The binder covers a mostly helical patch on a cullin N-terminal domain-containing protein from Protostomia. Tyrosines, a methionine and a valine give this patch a surface for nonpolar contact, and acidic residues and arginines lie among them.

The target sequence, possibly a single domain of the protein: MFQGSGVRRPDGTVPRMRIKAFAHTIDERHATQLWEHFMSAMIEIQKKNSGGLSYEELYRSAYTLVLHKHGKRLYAGTRDLVSEHMIRVRDSIAENLNNKFLTYLNSCGTDHQTGMAMIGDLLMYMDRVYVGQNSLPSVYKMGMTVLCNYVLRYSVIRDQLQKTLLDMVRRERRGEVISRSQIRDACQMFLFS

The starting minibinder, 63 residues long: MTKKEKKEKNKALLKKIFKGIRKLNYSDDPDAKRKIHEALDFYDAIKANEDVDEEELDKLLGQ

In silico complex, binder last:
């Protein structure tokens, strides 16, 4: 029935029954349920709709997946989900090659950094025990690499960025006031690559 | 304590556990992996509405 080492009660005794022993041996259906729940949460983070999420519950779910040897599934699935999102972001930026291009690119980069920090916290156990052992980048670094590969190195965006930055330098040399913070923010995204 | 007060205390304990796990995760403590696992045992007990030894939990989390 229920088994496990228990957390001591205030009087020092260990409760007789624990669900923990069942959680140590999960079947494929349960693992899929945990993954789908986690995937849904990451999608909400990407939509900037994280306010309803229980980070402690999601961390517990990711921990269970890693503990039961589903770390590869979790890492690869997260990478694929982030990649699919970056493709959509890439296409959105490519539709906005106008005078607001740099502002929009930087906004997308900031949103991605924020989302990856949240996802990284949820997956920090995986970063500690699975990622290092397999010589993989951390979840956060993987997310920034994906941004670079799918967005910043995409020829359409790369060419527009080069053109925009050169134009800003030329305008500054003519005495026009330009936003140095926008240049800095864009350059900082490349440094993660 | 009331049912509402217990529920609110349990929510606070679960958040405390997550914050403690995060601190352990980024620490150089050679026992961090074990302590995280044990902290999740406290998490599971609290989710099951069991009373827990809060002094032991605080000690585990370095409080």
């Amino acid at each position: 029935m229920f088994q496990g080492s228990g957390v001591r009660r205030p009087d020092g005794t260990v409760p007789r029954m624990r669900i923990k022993a069942f959680a140590h041996t999960i079947d494929e259906r349960h693992a899929t349920q945990l993954w789908e729940h986690f995937m849904s949460a990451m999608i909400e983070i990407q939509k900037k709709n994280s306010g309803g999420l229980s980070y402690e519950e999601l961390y517990r779910s990711a921990y269970t997946l890693v503990l039961h040897k589903h770390g590869k599934r979790l890492y690869a699935g997260t990478r694929d989900l982030v990649s699919e999102h970056m493709i959509r972001v890439r296409d959105s930026i490519a539709e906005n090659l106008n005078n607001k291009f740099l502002t929009y690119l930087n906004s997308c980069g900031t949103d991605h950094q924020t989302g990856m920090a949240m996802i990284g916290d949820l997956l920090m156990y995986m970063d500690r025990v699975y990622v290092g052992q397999n010589s993989l980048p951390s979840v956060y670094k993987m997310g920034m690499t994906v941004l670079c590969n799918y967005v910043l190195r995409y020829s359409v965006i790369r060419d527009q960025l080069q053109k925009t930055l050169l134009d800003m330098v030329r305008r500054e040399r003519r005495g026009e006031v330009i936003s140095r913070s926008q240049i800095r923010d864009a350059c900082q995204m490349f440094l993660f690559s | 304590m009331t049912k509402k007060e217990k529920k609110e205390k349990n929510k606070a304990l679960l958040k405390k556990i997550f914050k403690g796990i995060r601190k352990l995760n980024y620490s150089d403590d050679p026992d961090a992996k074990r302590k995280i696992h044990e902290a999740l045992d406290f998490y599971d007990a609290i989710k099951a509405n069991e009373d827990v030894d809060e002094e032991e939990l605080d000690k585990l989390l370095g409080q």

At the outset, the binder's first helix lays Phe18, Ile21, Asn25 and Tyr26 across the region of target Tyr59 and Met124, while its second brings His37 and Leu40 to target Tyr63.

Each candidate carries mutations in the binder and is compared with the template, the best design so far. However plausible, the structures and binding effects are computed, not measured.

If we introduce p.Phe18Ile, what we see is far looser predicted binding. In the template, this first-helix ring rests against target Tyr55, Glu56, Tyr59 and Met124. The candidate cannot be placed reliably on the target, which suggests that a smaller, branched side chain cannot replace the broad aromatic face.

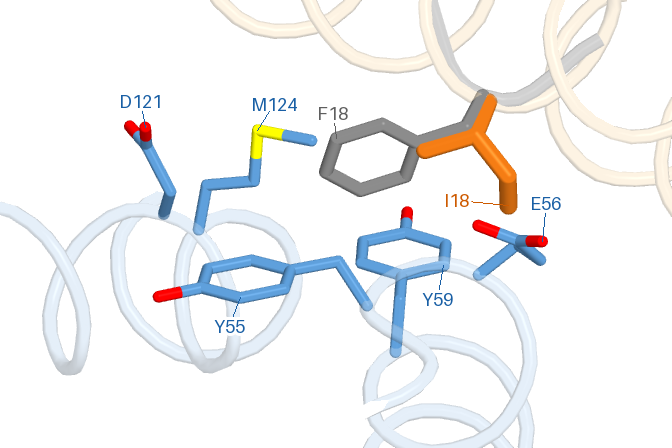
Mutation p.Phe18Ile overlaid on the template's pose near target Tyr55, Glu56, Tyr59 and Met124, with the old side chain gray, the new one orange and target residues blue. In every panel, a dashed line is a polar contact in that particular model; the description keeps to bonds found in a majority of the models.

The bottom line on p.Asn25Val is much poorer predicted binding. Asn25, further along the binder's first helix, lies against target Met124 and Arg128, and its backbone hydrogen-bonds to that arginine. With valine, no dependable bound arrangement emerges. Branching next to the backbone may suit neither the helix nor this site.

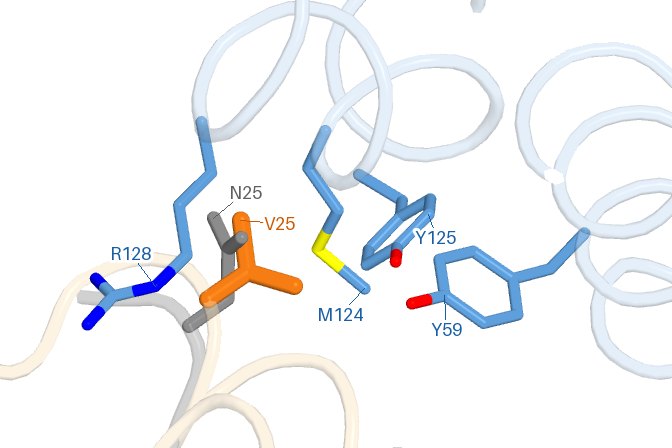
Mutation p.Asn25Val overlaid on the template's pose, with target Tyr59, Met124, Tyr125 and Arg128.

With p.Phe42Leu and p.Glu56Ala together, the modelled grip neither tightens nor loosens appreciably. Binder position 42, in the second helix, loses touch with target Val7, and position 56, in the third, gives up a salt bridge to target Arg8. The binder shifts and gains hydrogen bonds through its Asn25 and Ser27, so the lost contacts may be dispensable or compensated. Neither mutation is kept.

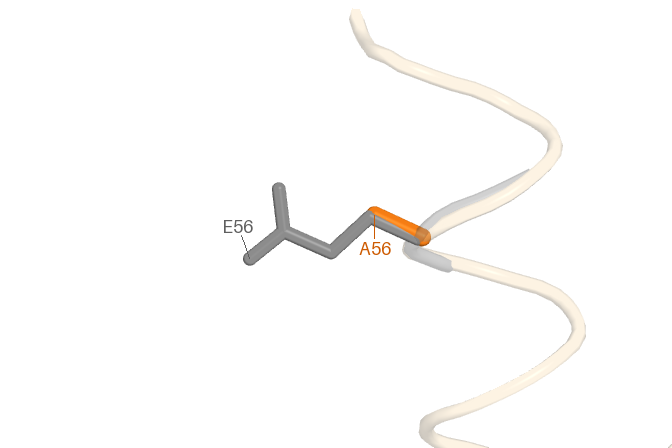
Mutation p.Glu56Ala, with no target residue near enough to draw.

If we introduce p.Lys15His and p.Asn25Gln, both in the first helix, predicted binding becomes far looser. Binder Lys15 only grazes target Glu56, whereas Asn25 sits against target Met124 and Arg128. The longer glutamine is therefore the likelier cause, but the candidate has no trustworthy placement and the two effects cannot be separated.

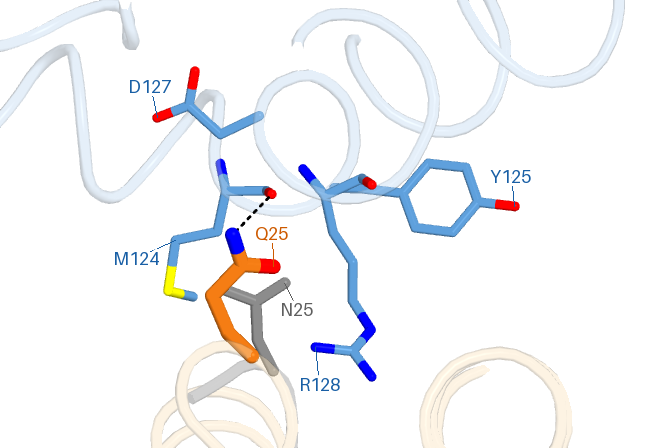
Mutation p.Asn25Gln with target Met124, Tyr125, Asp127 and Arg128.

For p.Asp44Trp, the bottom line is much poorer computed binding. The second-helix aspartate forms a salt bridge with target Arg60, while the tryptophan candidate finds no convincing fit. Lost charge, added bulk or both could be responsible.

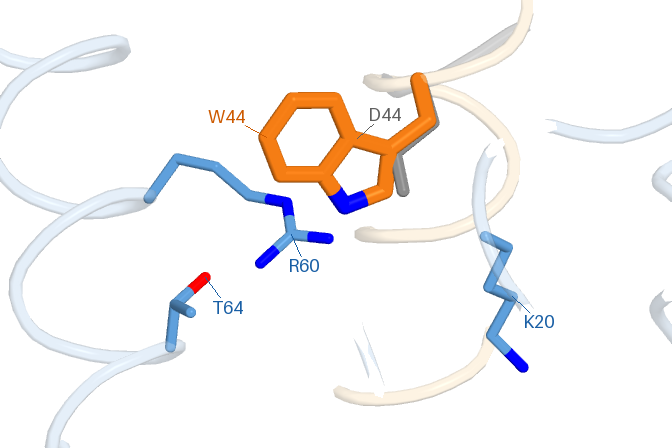
Mutation p.Asp44Trp overlaid on the template's pose, with target Lys20, Arg60 and Thr64.

The predicted grip of the p.Asn25His candidate tightens. Histidine preserves the asparagine's contacts, adds a hydrogen bond to target Tyr59, and settles against both that residue and target Tyr125. A flat ring with polar nitrogens seems well suited to these tyrosines, even though the binder shifts and its Phe18 and Arg22 lose contact with target Met124. This candidate becomes the template.

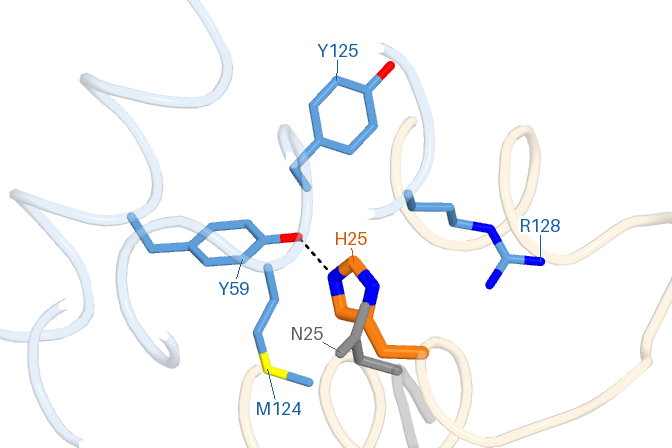
Mutation p.Asn25His with target Tyr59, Met124, Tyr125 and Arg128.

If we introduce p.Leu40Met, we see tighter modelled binding. In the template's second helix, leucine touches target Tyr59 and Tyr63. Methionine keeps both and reaches target Arg60, perhaps because an unbranched, flexible chain follows the surface more closely. The backbone of binder Leu24 also gains a hydrogen bond to target Arg128. Met40 is carried forward with His25.

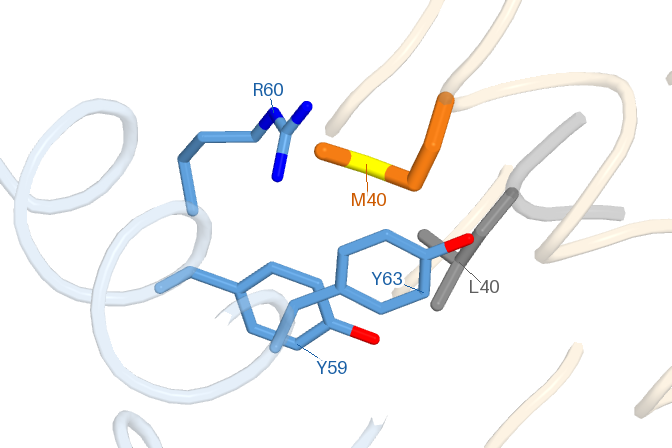
Mutation p.Leu40Met with target Tyr59, Arg60 and Tyr63.

The bottom line on p.Arg22Phe is poorer predicted binding. This first-helix arginine pairs with the negative charge of target Asp121. Phenylalanine leans on target Asp121 and Met124 instead, and binder Phe18 parts from target Tyr55. The added nonpolar contact apparently does not repay the lost salt bridge.

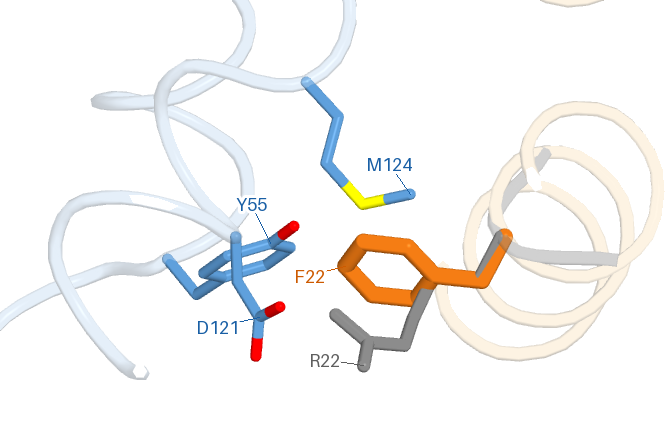
Mutation p.Arg22Phe with target Tyr55, Asp121 and Met124.

With the reversion p.His25Asn, the computed grip loosens. Asparagine makes hydrogen bonds to target Tyr59 and the backbone of target Tyr125, but lacks the ring's packing against target Tyr125 and Arg128. New contacts from binder Arg22, Ser27 and Asp29 do not make up the difference, suggesting that histidine's advantage lies in its shape. His25 stays.

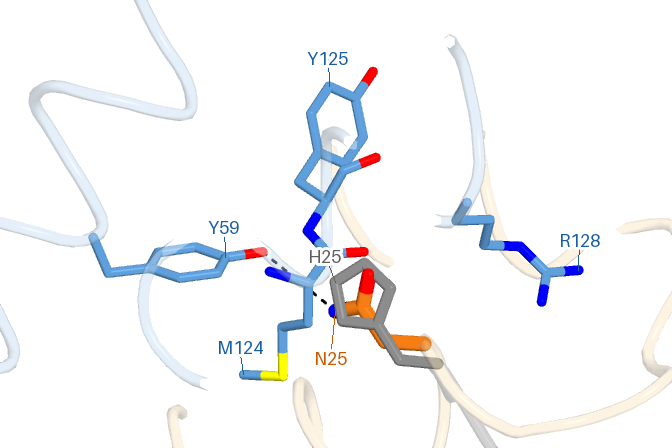
Mutation p.His25Asn with target Tyr59, Met124, Tyr125 and Arg128.

If we introduce p.Leu24Arg, binding is predicted to loosen. Either residue at this first-helix position hydrogen-bonds to target Arg128 through its backbone. The binder moves on the target, but the contacts do not explain the loss.

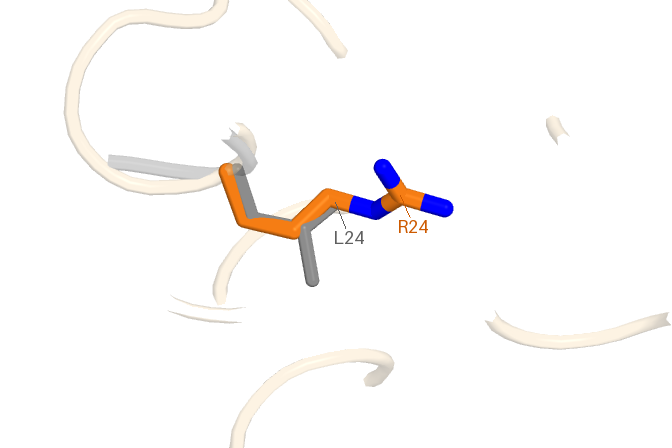
Mutation p.Leu24Arg, with no target residue near enough to draw.

For p.Ile36Val, the result is poorer modelled binding. Both side chains reach from the second helix to target Tyr125, and binder Ser27 and Ala32 even gain contacts with target Arg128. The cause is unclear, though valine, one carbon smaller, may fill the space less snugly.

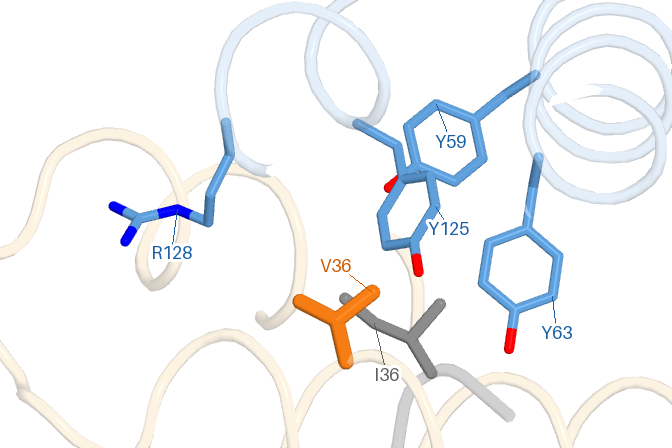
Mutation p.Ile36Val with target Tyr59, Tyr63, Tyr125 and Arg128.

The predicted grip of the p.Asp44Asn candidate loosens. The salt bridge to target Arg60 becomes a hydrogen bond, and a new bond between binder Tyr26 and target Asp121 fails to compensate. Since asparagine and aspartate are nearly the same size, the negative charge itself appears to matter.

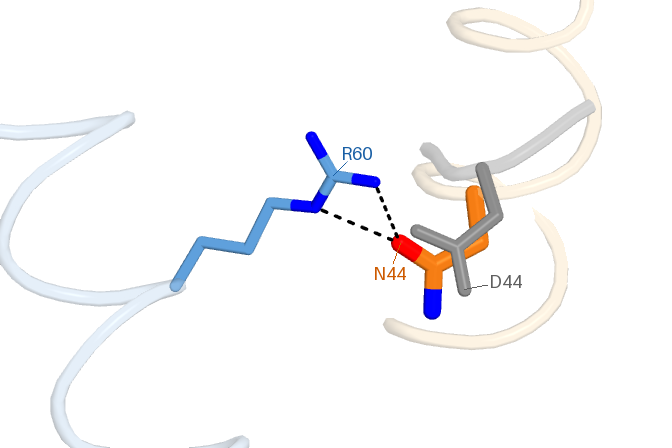
Mutation p.Asp44Asn with target Arg60.

If we introduce p.Arg22Lys, computed binding holds about steady. Lysine maintains the salt bridge to target Asp121 and also touches target Met124. Taken with the phenylalanine result, this suggests that either positive side chain will serve. The template keeps Arg22.

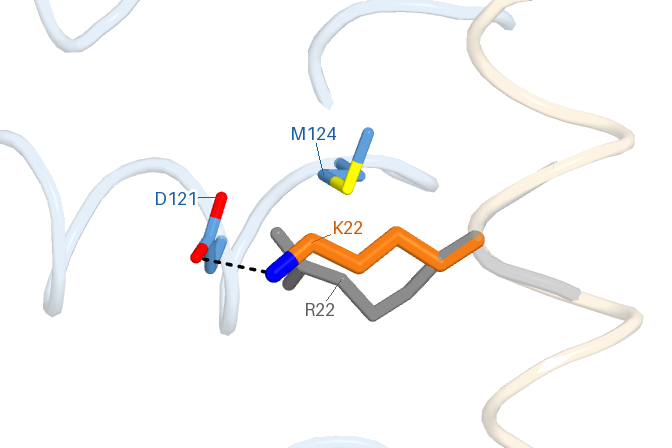
Mutation p.Arg22Lys with target Asp121 and Met124.

The bottom line on p.Leu14Val with p.Lys33Leu is improved predicted binding. In the first helix, valine meets target Glu56, where leucine had no lasting contact. In the second, lysine touched only target Val129, whereas leucine also lies against target Tyr125 and Arg128, plausibly matching their nonpolar parts. The binder shifts, and its Tyr43 gains contact with target Glu56. Neither mutation can be credited alone, and both enter the template.

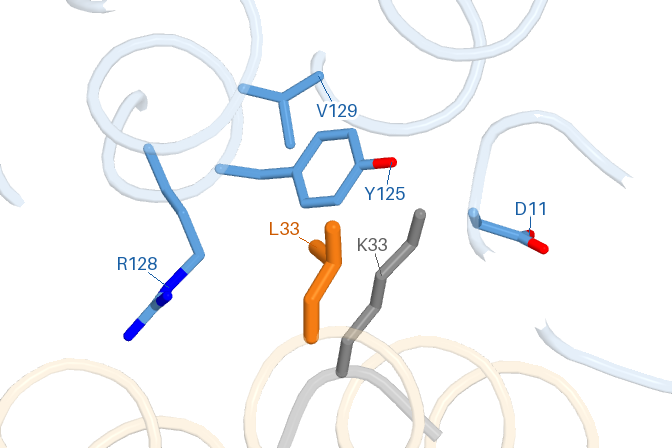
Mutation p.Lys33Leu with target Tyr125, Arg128 and Val129.

The modelled grip of the p.Ala45Ile candidate is essentially unchanged. The second-helix alanine has no persistent partner, and isoleucine merely brushes target Gly6 and Arg18, probably too lightly to matter. The mutation is not kept.

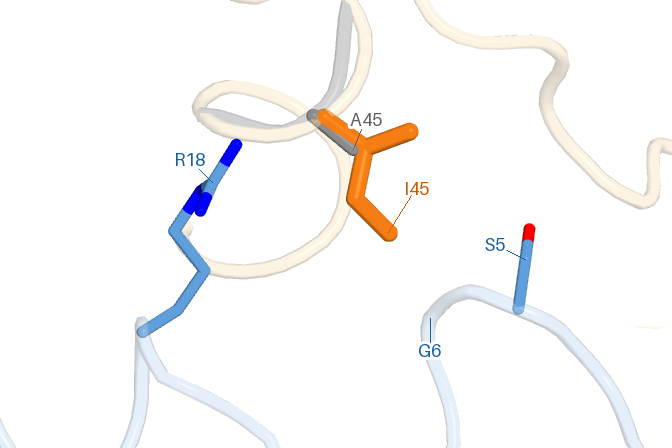
Mutation p.Ala45Ile with target Ser5, Gly6 and Arg18.

If we introduce p.Leu33Val and p.His37Lys, predicted binding stays about level. Both second-helix positions let go of target Tyr125, to which His37 had a hydrogen bond, but retain their other partners. Binder His25 loses its packing against target Arg128, while binder Phe42 and Glu56 reach target Gly6. These changes may offset one another, and the template stands.

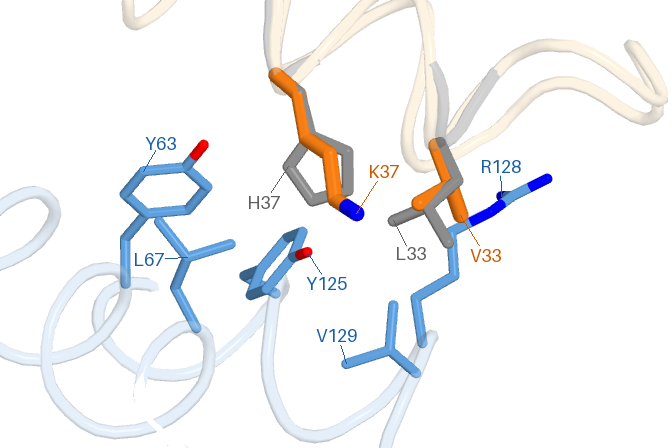
Mutations p.Leu33Val and p.His37Lys with target Tyr63, Tyr125, Arg128 and Val129.

The bottom line on p.Glu56Gln is that computed binding is practically unaffected. In the current template this third-helix glutamate has no stable contact with the target, and glutamine makes none either. The mutation is not carried forward.

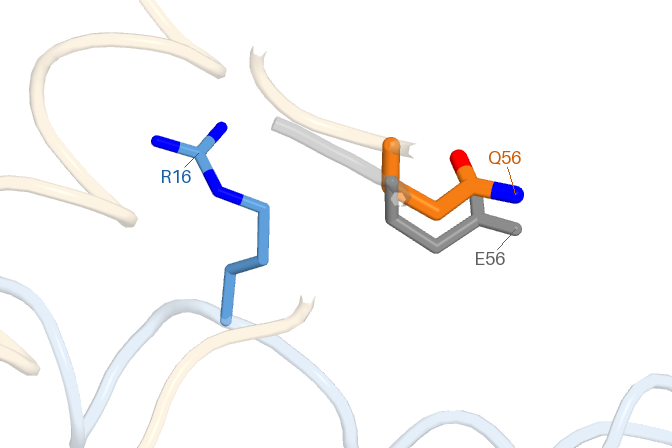
Mutation p.Glu56Gln with target Arg16.

The best design overall combines p.Leu14Val, p.Asn25His, p.Lys33Leu and p.Leu40Met. Its interface is modelled with confidence, and its predicted binding is far better than that of the starting design.

Its sequence: MTKKEKKEKNKALVKKIFKGIRKLHYSDDPDALRKIHEAMDFYDAIKANEDVDEEELDKLLGQ

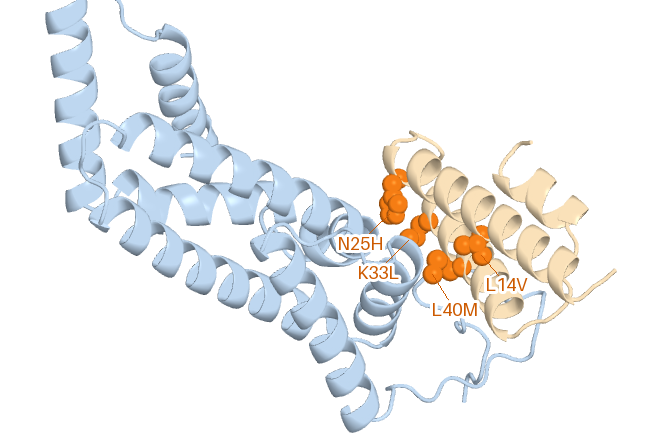
The final complex, with the target pale blue, the binder pale orange and the side chains that differ from the start as orange spheres.

The predictions favor a binder that covers the target's tyrosines with two helices and matches the charges beside them. On the first helix, they favor an aromatic Phe18 against target Tyr55 and Tyr59, a positive arginine or lysine at 22 for target Asp121, and the polar ring of His25 against target Tyr59 and Tyr125. On the second, they favor Ile36 against target Tyr125, a flexible Met40 across target Tyr59, Arg60 and Tyr63, and a negative Asp44 for target Arg60. Binder Val14 and Leu33 are favored as a pair.

The changes tried at binder positions 42, 45 and 56 make little predicted difference. The computed outcomes argue against giving up the rings at 18 and 25, removing the charges at 22 and 44, shortening Ile36, or placing arginine at 24.